Designing a minibinder against a WcbI family protein

The target is a WcbI family putative acetyltransferase of polysaccharide biosynthesis from Vibrio parahaemolyticus.

Target sequence: MKYAVLGNCQSGAISAMLDHLLPSWEKVPLIAVHLITKSNDEKMLDAISTVDVLVHQPISDSFGFFSIDALKCRFPHIKFISFPNIYFSGYFSSLMYLRKPKGGTLPGVVGDYHDKRVIEGYLKGSSVSEIMNDMKCPLECSNGLVLRSITQLKDRESSLDIKISKYIEDNYLKRQLFYSFNHPCNELLELVAREVCRLIGEPEIDKSFPREYLANFIFPIDASIKNELINP

The site includes a short strand (Y97 to R99), the long loop after it, several helices and neighbouring loops. The binder has 87 residues and begins without a reliable pose on the target.

Starting binder: DDDDDDDDEYDEVQKKIAKLVKKFLKIVEELIEDYDDDDDDDLEELADKILPVYVKFNNDIMELVPGMDVEFVDDDDDDDDDDDDFR

Modelled complex:
Amino acid sequence: MKYAVLGNCQSGAISAMLDHLLPSWEKVPLIAVHLITKSNDEKMLDAISTVDVLVHQPISDSFGFFSIDALKCRFPHIKFISFPNIYFSGYFSSLMYLRKPKGGTLPGVVGDYHDKRVIEGYLKGSSVSEIMNDMKCPLECSNGLVLRSITQLKDRESSLDIKISKYIEDNYLKRQLFYSFNHPCNELLELVAREVCRLIGEPEIDKSFPREYLANFIFPIDASIKNELINP
Amino acid sequence: DDDDDDDDEYDEVQKKIAKLVKKFLKIVEELIEDYDDDDDDDLEELADKILPVYVKFNNDIMELVPGMDVEFVDDDDDDDDDDDDFR
């Protein structure tokens, strides 16, 4: 039996976990969907054609033949298992992307991440010193931001096989669940990977993983949430 | 519509941004080399030295985008989720 995982950076981490959780299955490696180009797209379609199970995030028609609707039409015999883009802004009220109109993000000095206070300060014509003073103020996450972020995830996952929004809502103040707004910890990634195993009928195995897969960038969480995690 | 011309402009800007990021990381590495992690006061002093460099280099990146059609995104969005982890 063969499987692949298709999506963003989270799909790579899920694939790495499934390699440990599904030792009797063959992993078919894929690159992240936004890295597929004319030079590698036929190779990726050929790879997808060989699997029994495709685990995937929502992938829109803007990705052409790699949209989920297109893949389901082209490969009707594959079992598709959907999971959401695991995205939560509630720890990082100042963290943001800058998106280009044609898609994709503009790089910053740390990955693609930008700080809202730096951007807004720049646009207002604030000096470096003024922006630095603003950034020294402790960040307080609003209940509105948390609610909005959870509601958006609930909406995105409503038609998907795997749902994770309730787990985040119940636990985000008990433990740190994210390293950035789109880099969940292994605890969250494991929920997805183990639900995949359940949906394909494989027995649960007790396995630890060699590292935190998405900890390559670790951003400070808002002070109000950090205080809640340590001691109210 | 002139999407091809816009793509060439973005490619050149991205090359300039990559050079700025390399310069930023080199400065941060040099600042970290002098850091003693056994002392919390040294960590706070290190942060005070890095912060102005961070702000300056982000402003330099913003100077490269004037007239580009760039959207601010501070909410979750499942359309395009580009991530440097895989580049």

All structures and binding effects here are model predictions, and experiments might show otherwise.

1. The first variant is D75→P, and the predicted verdict is a gain. The binder now has a definite pose, with this loop proline resting on the target's Y97 and F181. A rigid, nonpolar ring plausibly suits these aromatics better than a carboxylate does. P75 is kept.

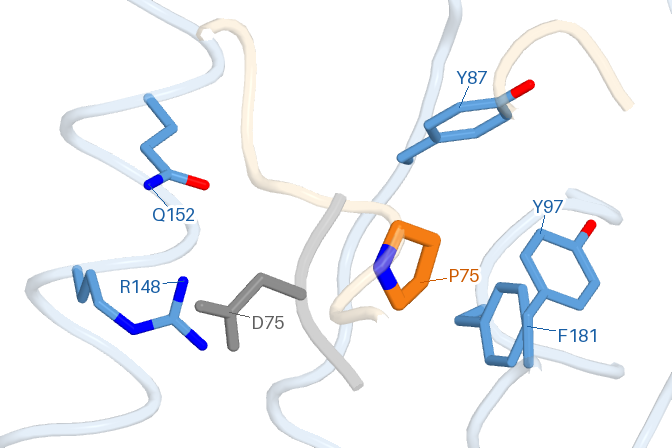
Binder mutation D75→P near target Y87, Y97, R148, Q152 and F181, with the old side chain gray, the new one orange and the target's residues blue. Throughout, dashed lines are the polar contacts of just the one model drawn; the text follows the consensus of the predictions, so the two can differ.

2. N59→L and P66→F, both in the binder's second helix, greatly strengthen predicted binding. N59 lies against only the target's Y122, whereas leucine also reaches V118 and I131. P66 has no lasting contact, but phenylalanine meets Y122. Added hydrophobic burial and relief of a helix-straining proline are both likely contributors, though the two mutations cannot be separated. Both carry forward.

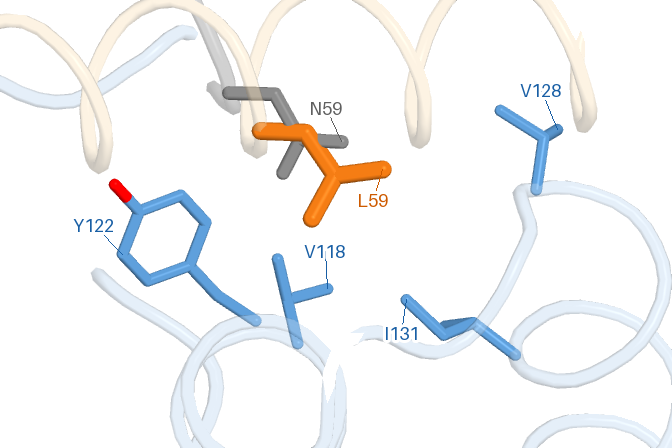
Binder N59→L with target V118, Y122, V128 and I131.

3. The binder with D74→S should bind about as well as the best design so far. This loop aspartate forms salt bridges with the target's K116 and R148, while serine only grazes M96. New contacts with target V128 and L98 elsewhere may compensate, or the salt bridges may be worth little. D74 stays.

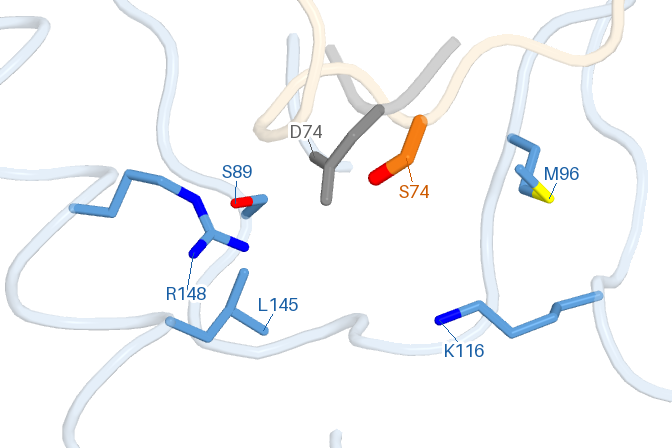
Binder D74→S with target S89, M96, K116, L145 and R148.

4. If the binder takes on D82→S, its engagement will likely be preserved. Neither side chain holds a steady contact from this spot in the third helix, which fits the lack of effect. The mutation is dropped.

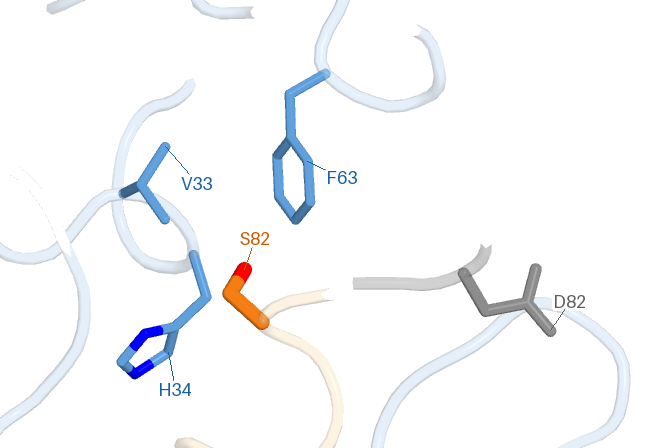
Binder D82→S with target V33, H34 and F63, the old binder overlaid on the new pose.

5. Next come F57→Y, M62→L and F72→M, with a predicted gain. In the second helix, position 57 skims the target's V109 either way, while L62 adds V118 to methionine's contacts with I119 and Y122. On the binder's strand, M72 keeps target M96 and L98 but gives up I119. Binder F66 now reaches L98 and I119, suggesting that the hydrophobic side chains fit together better as a group. All three are kept.

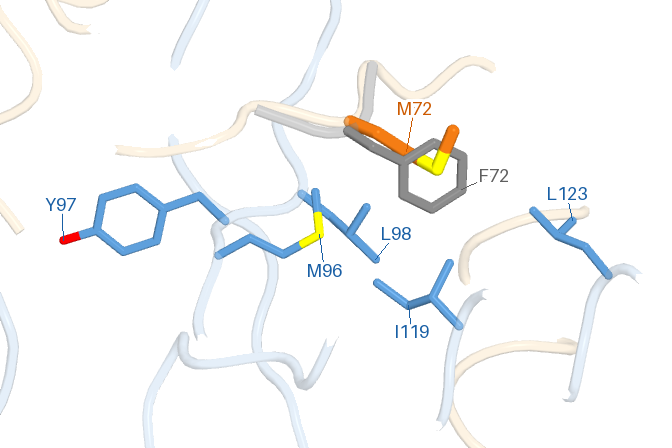
Binder F72→M with target M96, Y97, L98, I119 and L123.

6. D7→E, E71→M and D76→E leave predicted binding much as it is. E7, in the first helix, gains a salt bridge to the target's K100. Strand position 71 keeps its backbone hydrogen bond to target R99, a bond that needs no particular side chain. Loop position 76 trades a salt bridge with target R148 for a hydrogen bond to S149. These polar exchanges may cancel, and none is retained.

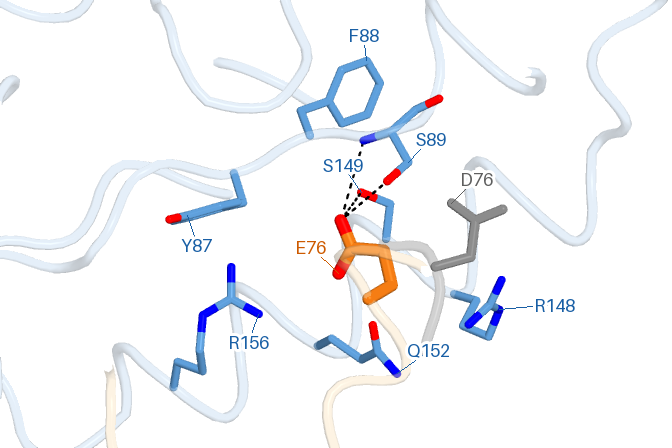
Binder D76→E with target Y87, F88, S89, R148, S149, Q152 and R156.

7. The variant with L51→Y, N58→T, E71→D and F86→Y should roughly match the best design so far. In the second helix, Y51 keeps the target's M132 but loses M135 and K136, and T58 keeps V118 but loses V109. D71 still pairs with the target's strand but leaves P101, and position 86 remains marginal. Gains elsewhere, including a salt bridge from binder D74 to target R148, may offset the thinner packing. The set is discarded.

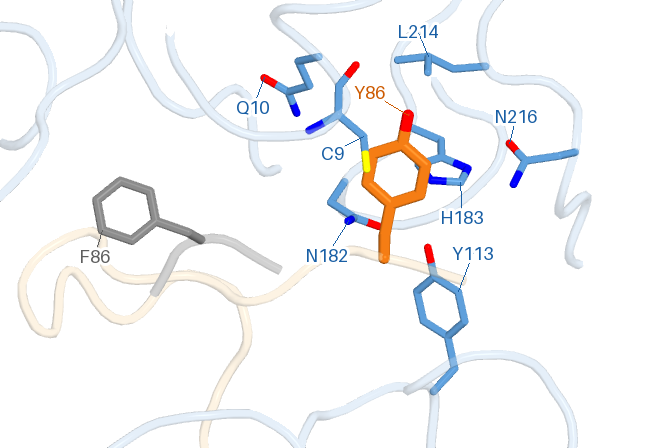
Binder F86→Y with target C9, Q10, Y113, N182, H183, L214 and N216, the old binder overlaid on the new pose.

8. If the binder takes on V21→P, I61→A and D78→N, its engagement will likely be severely impaired. P21 still touches the target's V109, but proline probably distorts the first helix. In the second helix, I61 covers target G108 and V109, whereas alanine hardly reaches V109. Loop residue N78 gains contact with target Y87 and a hydrogen bond to R99. The helix mutations are the likelier culprits, although neither is tested alone. All three are rejected.

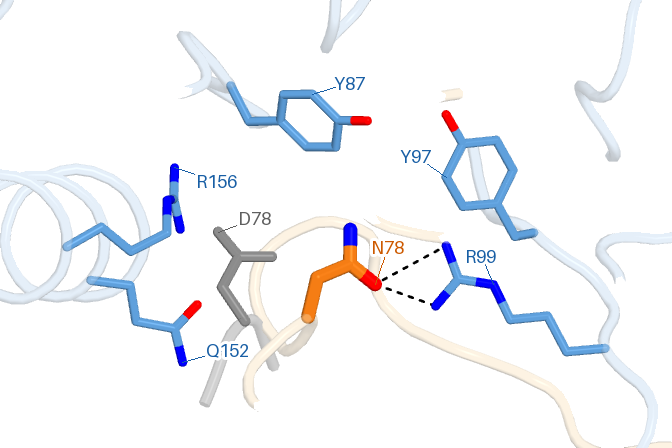
Binder D78→N with target Y87, Y97, R99, Q152 and R156.

9. For D82→W, F86→L and R87→Q, the predicted verdict is neutral. Tryptophan brings position 82 against the target's G7, N8 and V33, and L86 settles on C9. Meanwhile, Q87 loses arginine's salt bridge to target D112 and its backbone hydrogen bond to N182. New packing may just balance lost polar bonds, and nothing is carried forward.

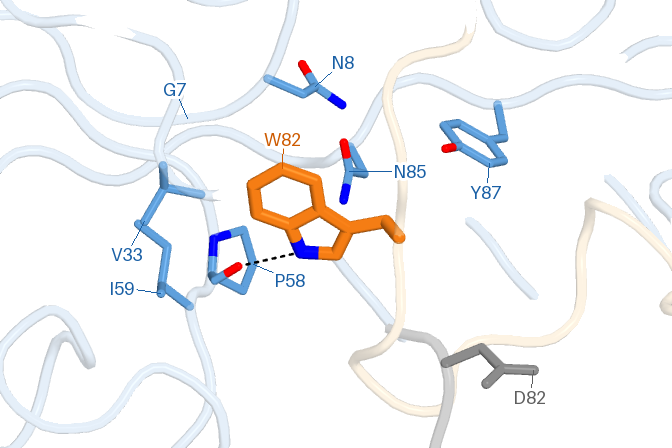
Binder D82→W with target G7, N8, V33, P58, I59, N85 and Y87, the old binder overlaid on the new pose.

10. Q14→R, P52→A, D83→K and D84→L strengthen predicted binding. In the first helix, R14 loses the target's L106, keeps P107 and hydrogen-bonds to the T105 backbone. A52 touches target M132 as proline does, and may steady the second helix. In the third helix, two aspartates without lasting contacts give way to well-engaged residues. K83 lies along target N85, Y87 and R156, despite sharing the arginine's charge, and L84 nestles among G7, V33, Q57, I59 and F63. Both also make backbone hydrogen bonds. This anchoring is a plausible source of the gain, though no mutation is isolated. All four are kept.

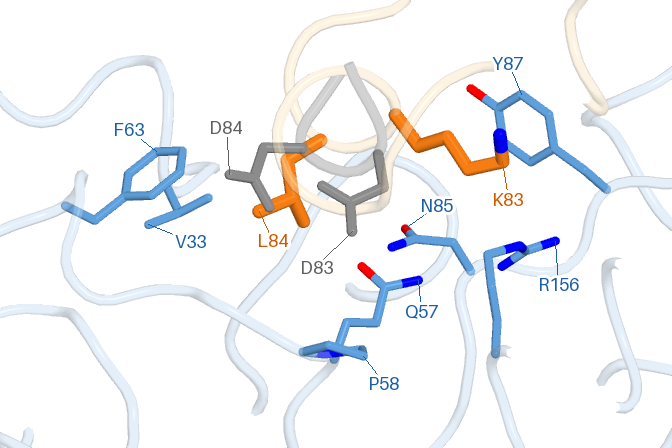
Binder D84→L and D83→K with target V33, Q57, P58, F63, N85, Y87 and R156, the old binder overlaid on the new pose.

11. The binder with D6→K and D82→I should bind about as tightly as the best design so far. Position 6, in the first helix, loses a faint contact with the target's K100. D82 by now forms a salt bridge with target R99, and isoleucine exchanges it for a light touch on R156. That bridge appears dispensable, but with no gain both aspartates stay.

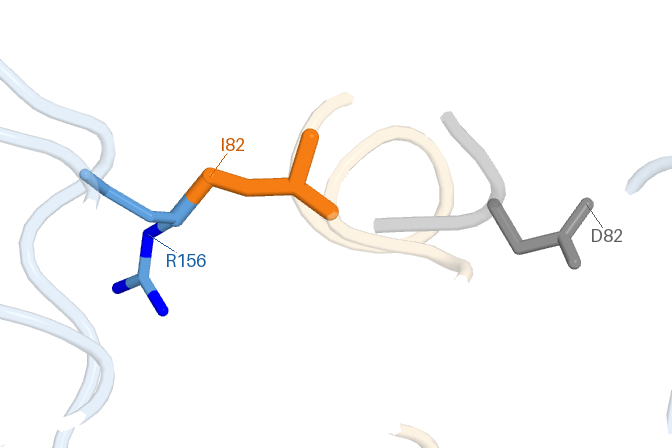
Binder D82→I with target R156, the old binder overlaid on the new pose.

12. With D78→S and K83→R, engagement will likely be preserved. Serine gives up D78's hydrogen bond to the target's Y97 and its salt bridge to R99. Arginine packs much as lysine does, still beside the positive charge of target R156. The contacts do not clearly explain why the losses cost so little. Neither mutation is adopted.

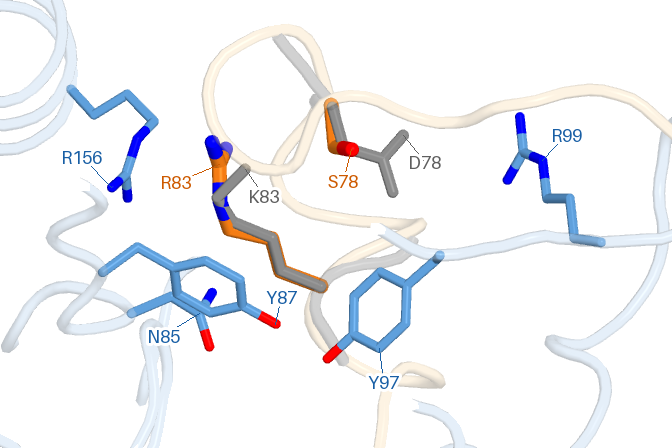
Binder K83→R and D78→S with target N85, Y87, Y97, R99 and R156.

13. For D80→E, the predicted verdict is neutral. From the third helix, either acid rests on the target's P58, hydrogen-bonds to N85 and forms a salt bridge with R156. The site seems to accept both lengths, and D80 remains.

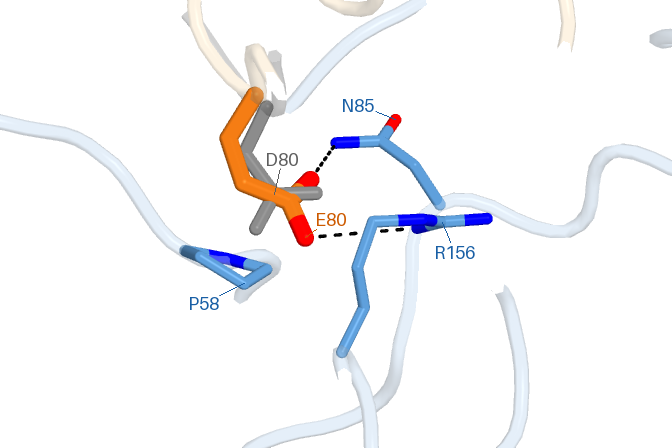
Binder D80→E with target P58, N85 and R156.

14. V70→D weakens predicted binding. This loop valine sits against the target's L106, whereas aspartate finds no stable partner and the pose shifts. Binder V65 also loses L106, F66 loses I119, and the backbone bond to target R99 passes from binder E71 to V73. A charge in this nonpolar cluster seems to push the strand pairing out of register. V70 stays.

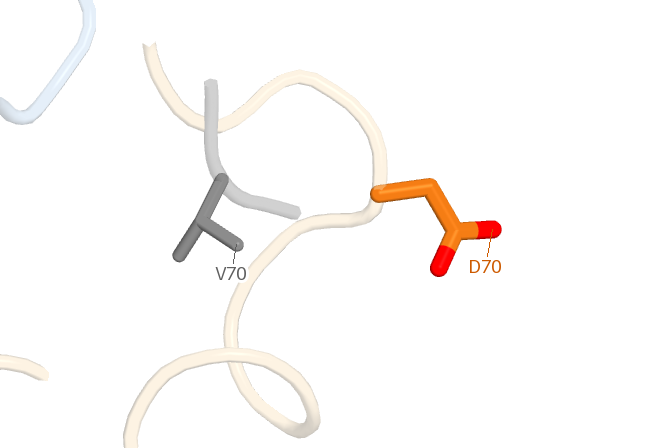
Binder V70→D, the old binder overlaid on the new pose, with no target residue near enough to draw.

15. The binder with E63→P and D78→E should perform much like the best design so far. In the second helix, P63 still lies against the target's Y122 but loses glutamate's hydrogen bond. E78 keeps the salt bridge to target R99 while leaving Y97. The lost bonds may be minor or offset by new contacts elsewhere, and the contacts do not explain why proline is tolerated here. Neither mutation is kept.

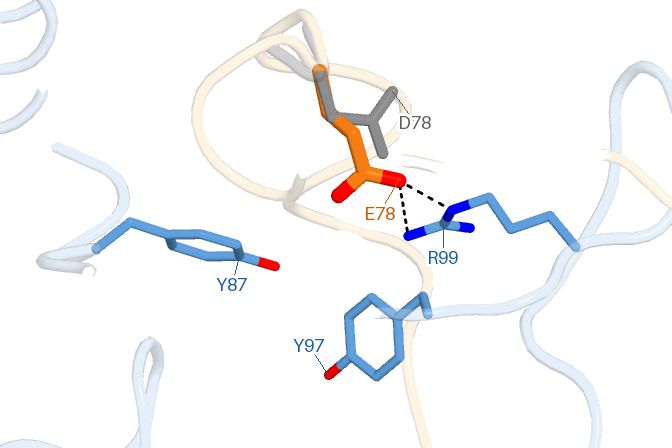
Binder D78→E with target Y87, Y97 and R99.

The best design overall is variant 10, which accumulates the mutations of variants 1, 2, 5 and 10. It has a confidently modelled interface and is predicted to bind far better than the start.

Final binder: DDDDDDDDEYDEVRKKIAKLVKKFLKIVEELIEDYDDDDDDDLEELADKILAVYVKYNLDILELVFGMDVEMVDPDDDDDDDKLDFR

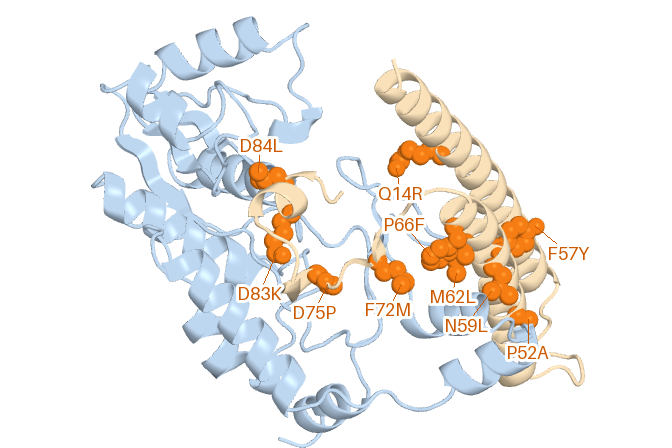
The final complex, with the target pale blue, the binder pale orange and side chains that differ from the start shown as orange spheres.

The predictions favor a broad nonpolar face on the binder's second helix. Leucines at 59 and 62 and phenylalanine at 66 together cover the target's V118, I119, Y122 and I131, while I61 covers G108 and V109. Binder V70 rests on target L106 and M72 on M96 and L98, with positions 71 and 73 pairing by backbone with the target's strand. Beyond that, the predictions favor proline at 75 against target Y97 and F181 and, as part of a combined change, a long side chain at 83 and leucine at 84 in the pocket by target V33 and F63.

Either acid serves at binder position 80, whereas the salt bridges from 74, 76, 78 and 82 can each be lost with little predicted effect. The things to avoid are a negative charge at 70 and the combination of proline at 21, alanine at 61 and asparagine at 78.